Student: The target is the Large polyvalent protein-associated domain-containing protein from Bacteria candidate phyla: MTYAKYDELLKKKRTWYKAAQKSFCPILKEDIFFTSKGFRHLLYDGLGHARSRKERMYKVGLLPLVIPVIKSATKIDEYKPPAYSEKLKKMVEFWTLQSVVGKQNTTVTVVLRKIGTGNIHFYSVWKKQDRQKTKKPRD

The starting nanobody is: QVQLVESGGALVQPGGSLRLSCAASGFTSSLGNVRWYRQAPGKEREWVAGMFSRSDYTSYEDSVKGRFTISRDDARNTVYLQMNSLKPEDTAVYYCNVYQSSEYWGQGTQVTVSS

Predicted structure:
Amino acid sequence: MTYAKYDELLKKKRTWYKAAQKSFCPILKEDIFFTSKGFRHLLYDGLGHARSRKERMYKVGLLPLVIPVIKSATKIDEYKPPAYSEKLKKMVEFWTLQSVVGKQNTTVTVVLRKIGTGNIHFYSVWKKQDRQKTKKPRD
Amino acid sequence: QVQLVESGGALVQPGGSLRLSCAASGFTSSLGNVRWYRQAPGKEREWVAGMFSRSDYTSYEDSVKGRFTISRDDARNTVYLQMNSLKPEDTAVYYCNVYQSSEYWGQGTQVTVSS
């Protein structure tokens, strides 16, 4: 993929993301917001390092599956209770949702985050099979 | 108007039990995401337990696992915290917290564990 085609696709996905704004999550009974920080996390890791073009395209390519997961998840896969973030200077809380979505029945994981008294927003996405299988296991 | 009122805080001996209640009013539907927090003298407020709406998922801070149980009664719009095997370090003001489109707090109820 050329740099020009990469930039064009990324621009289209950013426009799609801004238009989505929010989606209702039945399992939490709350709206989930699509904020600029959520989109930035598709492009940069938690330490602020730019992700590779390949990884960016992978994560951005999963965006169409995020809302289906939010709408269809029937359980919380993981919960991280409020903990102080030195980086954000606020308490941060996470939920991990997982669902089988799309025509190919893909298991997709979506992470949601709440910062301080703010709304719950989209934070991260990946396919379960791509998480890893080398070492390990799950509990 | 939305209101949360905690009750049930008391002075209790170590090893004792206590049940806290949080009565919610003014909500238009069953309670969503409910939590208990506590704040000991001279310390930051800390999360103790959480219960999430449709999943019946519960979670506890490590030091209270196996001793505390969060529950709710949707018909009465009330949240409970059953506290067993109480220790002096459980002494704190306990706060009910509900997240349902906004975050709501009660005024707190004092629990004192002392011989």

Tutor: The structures are models, so every effect on binding is a prediction rather than a measurement.

Student: Numbering each chain sequentially, what does F52Y+Y57H do in the first round?

Tutor: Predicted affinity falls sharply. In the binder's CDR2, Phe52 lies against the target's Ile76, Tyr79 and Trp95, and Tyr57 against Ile76 and Tyr79. The variant has no reliable docked position. More polar rings may suit this hydrophobic patch poorly, but the two effects can't be separated. The starting design remains the template, the best so far, on which each round builds.

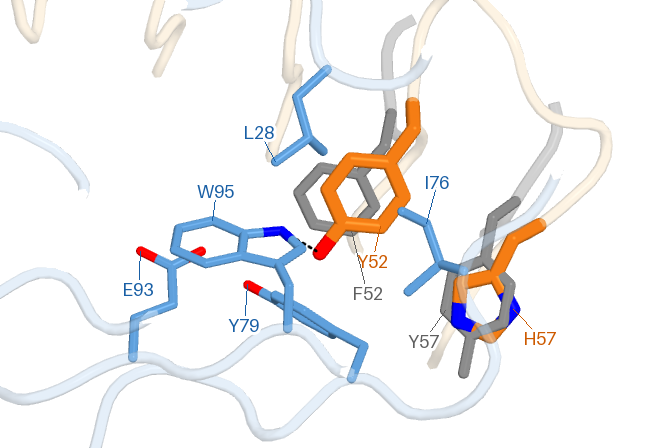
F52Y+Y57H near the target's Ile76, Tyr79 and Trp95, with old side chains gray, new ones orange and target residues blue. The close-ups each come from a single predicted structure, whose polar contacts are dashed; the text counts only contacts that most of the models share.

Student: What about R35I, in CDR1?

Tutor: It is predicted to bind far worse. Arg35 forms a salt bridge with the target's Glu93, and with isoleucine the model finds no convincing pose. A short hydrocarbon side chain can't pair with a carboxylate, which probably explains the loss.

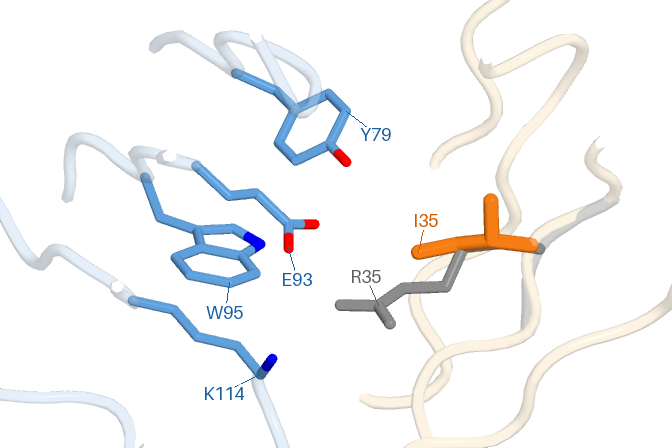
R35I laid onto the earlier pose, near the target's Glu93, Trp95 and Lys114.

Student: And Y99P+E103D, in CDR3?

Tutor: The calculation strongly disfavors the pair. Tyr99 rests on the target's Glu30, Lys114 and Ile120, while Glu103 makes a salt bridge to Lys114. The variant's placement is uncertain. Proline removes the ring and restricts the backbone, and aspartate shortens the acid's reach, but this round can't tell which matters.

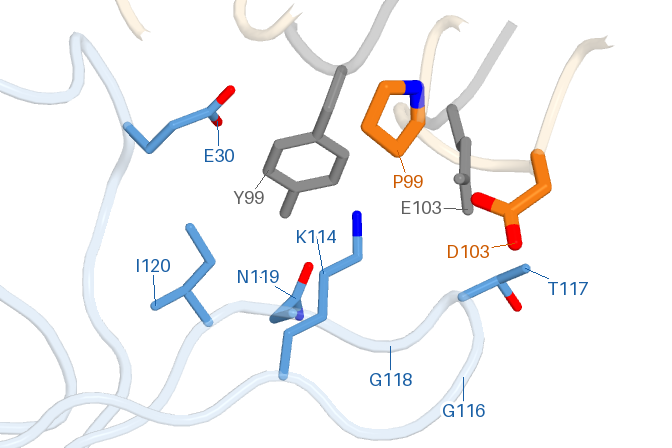
Y99P+E103D beside the target's Glu30, Lys114 and Ile120.

Student: How does N33G fare?

Tutor: Predicted binding is much weaker. Asn33, in CDR1, hydrogen-bonds to the backbone of the target's Leu28. The glycine variant yields no trustworthy complex, perhaps because having no side chain leaves a gap and loosens the loop.

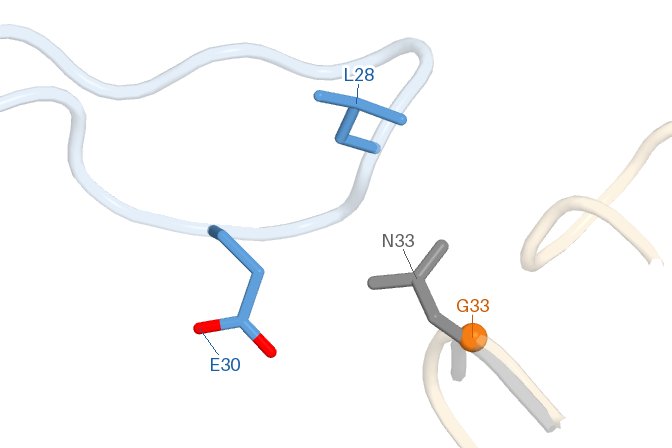
N33G laid onto the earlier pose, near the target's Leu28 and Glu30.

Student: What happens with Y99F?

Tutor: Predicted affinity rises. Phe99 touches the same target residues as tyrosine: Glu30, Lys114 and Ile120. Elsewhere, the binder's Ser30 loses its backbone hydrogen bond to the target's Lys29, and Arg54 stops touching that lysine. The contacts don't explain the gain, though shedding a partly buried hydroxyl could help. Y99F enters the template.

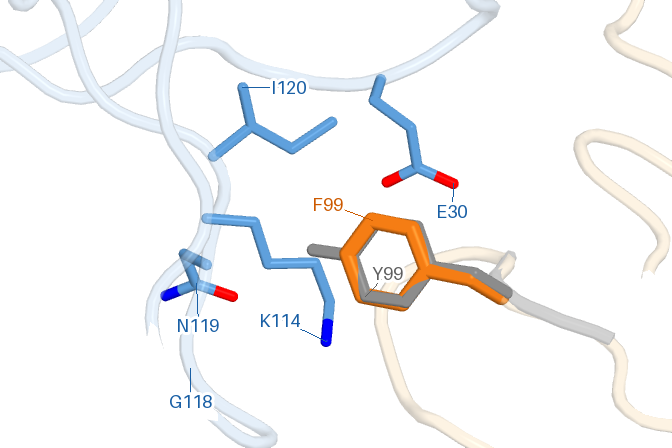
Y99F among the target's Glu30, Lys114 and Ile120.

Student: Next is N33M+E103D.

Tutor: This design is predicted to bind more tightly. Met33 trades asparagine's hydrogen bond for packing against the target's Leu28 and Trp95, plausible partners for a flexible, nonpolar side chain. Asp103 keeps the salt bridge to Lys114, and the binder's Ser30 regains its backbone bond to Lys29. Both mutations are carried forward, and neither can take the credit alone.

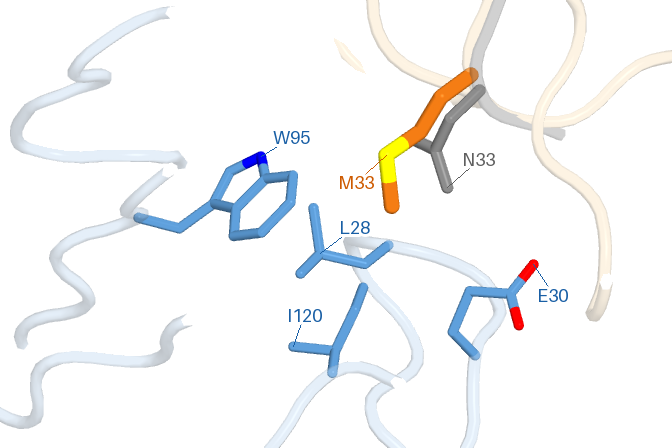
N33M near the target's Leu28 and Trp95.

Student: What does S55G do?

Tutor: Predicted affinity is essentially unchanged. Ser55, in CDR2, touches the target's Ile27, whereas glycine makes no lasting contact. That interaction seems to contribute little. The template keeps serine.

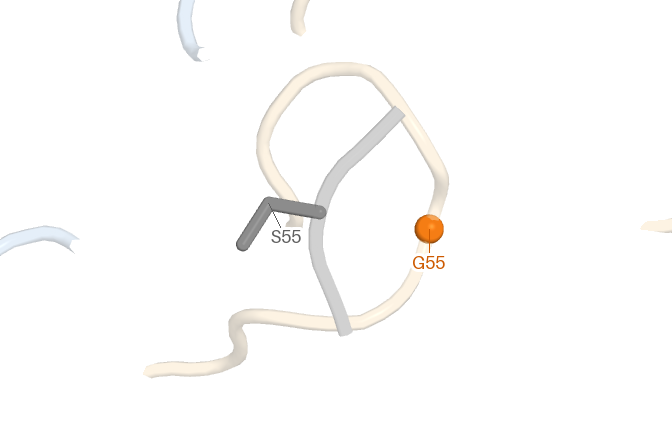
S55G, with the old binder laid onto the new pose and no target residue close enough to draw.

Student: And F99P?

Tutor: It is predicted to bind far more weakly. Phe99's packing against the target's Glu30, Lys114 and Ile120 gives way to a complex the model can't place with confidence. Proline is the only change this time, so it could account for the earlier Y99P+E103D result too. The position seems to need a broad ring, a less constrained backbone, or both.

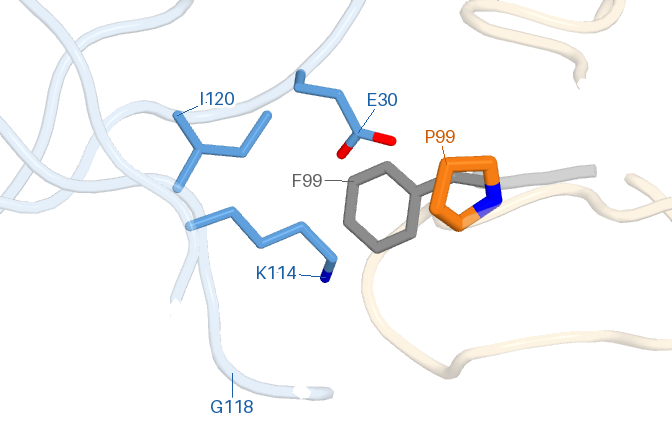
F99P beside the target's Glu30, Lys114 and Ile120.

Student: What comes of S53L, in CDR2?

Tutor: The calculation favors it. Ser53 sits against the target's Lys29, yet Leu53 has no persistent contact with the target, so the interface offers no explanation. An effect on the loop's own shape is possible, but that is a guess. Leu53 joins the template.

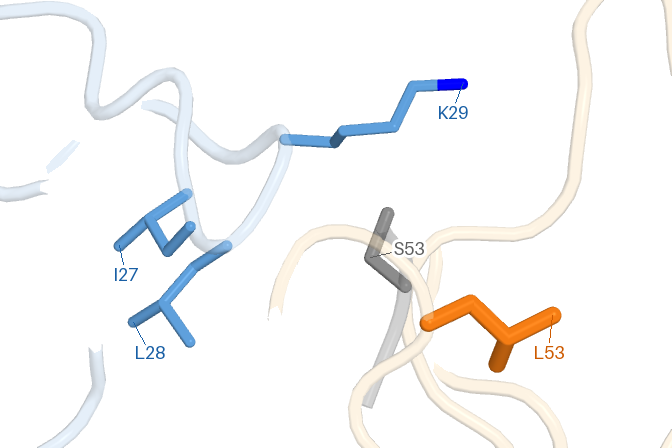
S53L near the target's Ile27, Leu28 and Lys29.

Student: How about F52L+S101V?

Tutor: Predicted affinity drops steeply. Leu52 keeps the target's Ile76 and picks up Leu28, but loses Tyr79 and Trp95, both reached by phenylalanine. Val101, in CDR3, preserves serine's backbone hydrogen bond to the target's Glu30. Elsewhere in the binder, Met33 gains contact with Glu30 and Arg54 leaves Ile27. I suspect the lost aromatic packing, although valine may share the blame.

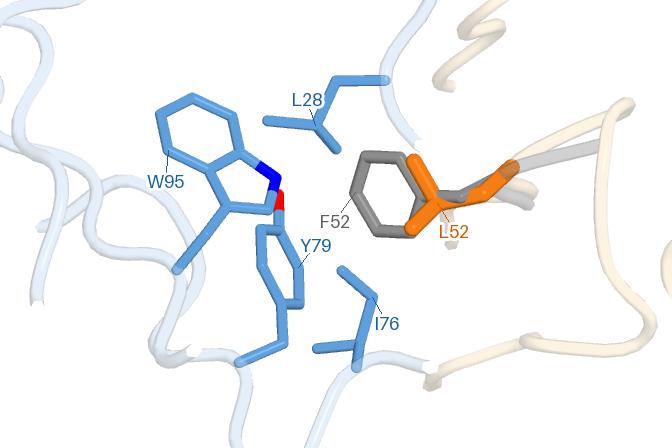
F52L among the target's Leu28, Ile76, Tyr79 and Trp95.

Student: What does Y57A give?

Tutor: Predicted binding is weaker. In the current template, Tyr57 lies against the target's Ile76 and Tyr79 and hydrogen-bonds to Tyr79's backbone. Alanine holds none of these contacts, and the binder's framework Trp47 also loses touch with Tyr79. A methyl group is presumably too small to cover this surface.

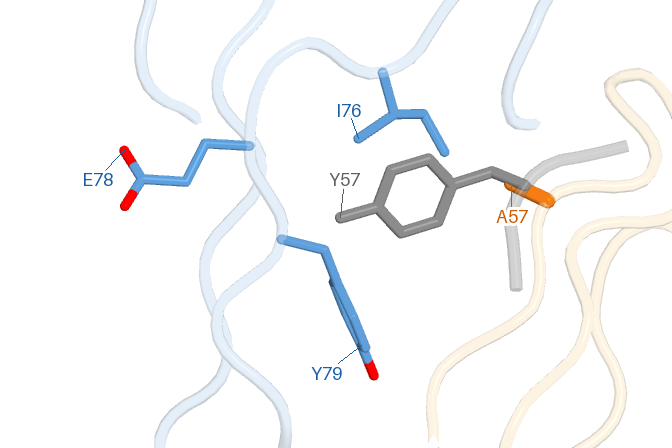
Y57A near the target's Ile76, Glu78 and Tyr79.

Student: And R54Y, in the same loop?

Tutor: It is predicted to bind worse. Like arginine in this template, Tyr54 packs against the target's Ile27 and Lys29, and it adds a hydrogen bond to Lys29. However, the binder's Ser55 shifts from Ile27 to Ile76, and Tyr57 loses its bond to Tyr79's backbone. The disturbance along CDR2 may cost more than the new bond supplies.

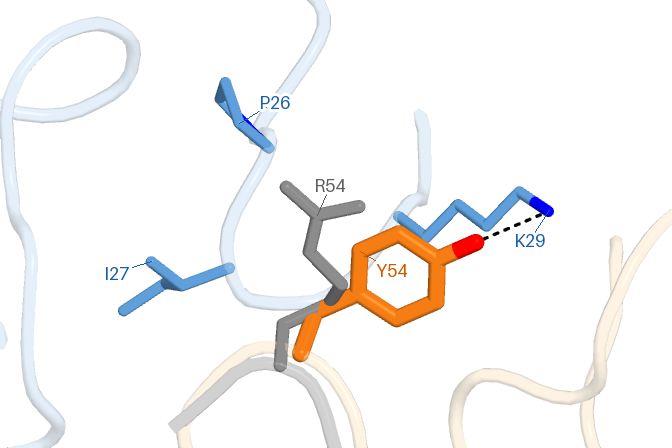
R54Y beside the target's Pro26, Ile27 and Lys29.

Student: What happens with Y57R?

Tutor: The calculation disfavors it heavily. Arg57 still touches the target's Ile76 and Tyr79, but hydrogen-bonds to the backbone of Ile76 instead of Tyr79. Such similar contacts hardly explain a larger loss than alanine's. Perhaps placing a charge on this hydrophobic patch is worse than leaving it uncovered.

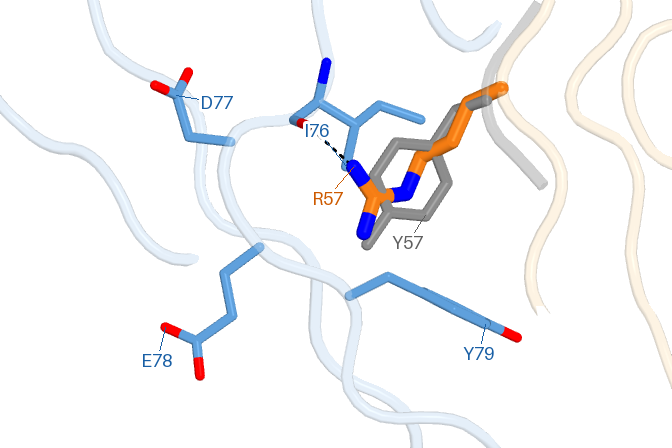
Y57R near the target's Ile76, Asp77, Glu78 and Tyr79.

Student: How does S30D+R35Y do, in CDR1?

Tutor: Predicted affinity falls a long way. Asp30 keeps the backbone bond to the target's Lys29 and replaces serine's other hydrogen bond with a salt bridge. Tyr35 touches and hydrogen-bonds to the target's Glu93, but arginine's salt bridge is gone, as is its like-charge proximity to Lys114. The binder's Met33 moves from Leu28 to Ile120, and Tyr57 loses its bond to Tyr79. Losing the charge pair with Glu93 would fit the R35I result, though Asp30 may also contribute.

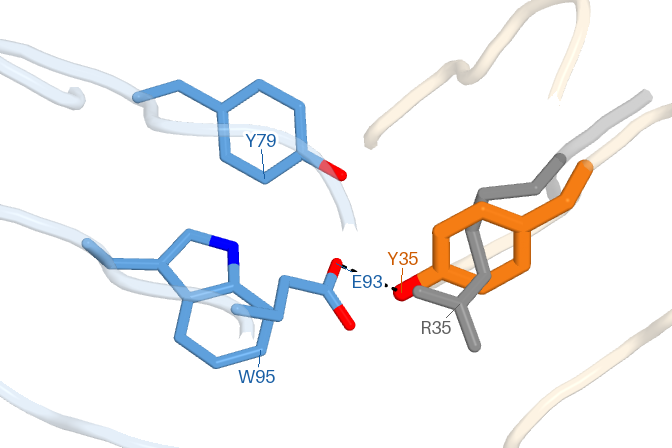
R35Y near the target's Tyr79, Glu93 and Trp95.

Student: And S30L?

Tutor: It is predicted to bind much more weakly. Ser30's hydrogen bonds to the target's Lys29 disappear, and Leu30 finds no stable contact. The binder's neighboring Leu31 meets Lys29 instead, while Trp47 loses Tyr79 and Arg54 loses Ile27. A small polar residue here may help seat the whole binder.

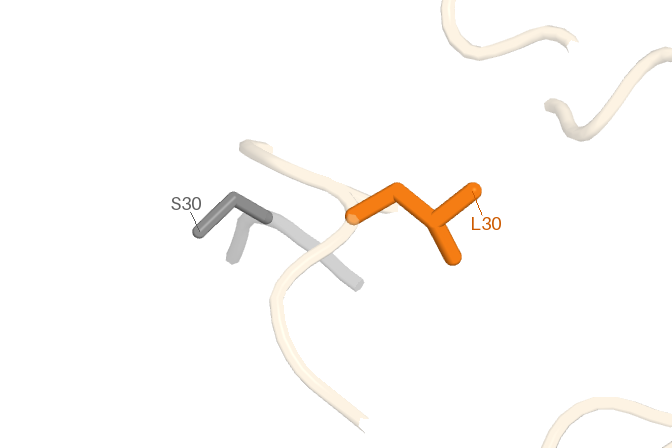
S30L, with the old binder laid onto the new pose and no target residue close enough to draw.

Student: Which design is best overall?

Tutor: The template carrying N33M+S53L+Y99F+E103D. It is predicted to bind far better than the start, with a confidently modeled interface: QVQLVESGGALVQPGGSLRLSCAASGFTSSLGMVRWYRQAPGKEREWVAGMFLRSDYTSYEDSVKGRFTISRDDARNTVYLQMNSLKPEDTAVYYCNVFQSSDYWGQGTQVTVSS

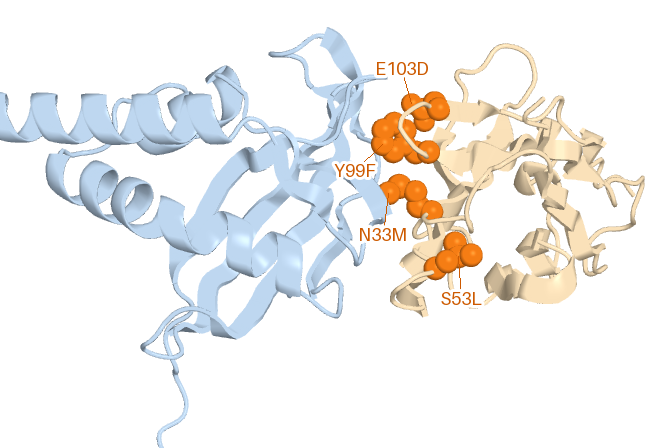
The final complex, with the target pale blue, the binder pale orange and side chains that differ from the start as orange spheres.

Student: So what does this target want from a binder?

Tutor: The predictions favor aromatic cover for its hydrophobic surface: the binder's Phe52 on Ile76, Tyr79 and Trp95, Tyr57 on Ile76 and Tyr79, and Phe99 against Glu30, Lys114 and Ile120. Framework Trp47 adds packing on Tyr79, Pro81 and Pro82, though it is never varied.

Around that, they favor a positive Arg35 for the target's Glu93, a small polar Ser30 for Lys29, and Arg54 along Ile27 and Lys29. Nonpolar Met33, against Leu28 and Trp95, and acidic Asp103, opposite Lys114, are favored as a pair. Leucine is preferred at binder position 53 for unclear reasons, and position 55 tolerates glycine.

They argue against proline at binder position 99, glycine at 33, leucine at 30, tyrosine at 54, alanine or arginine at 57, and removing the charge at 35. Replacing Phe52 also looks risky, though that evidence comes only from paired mutations.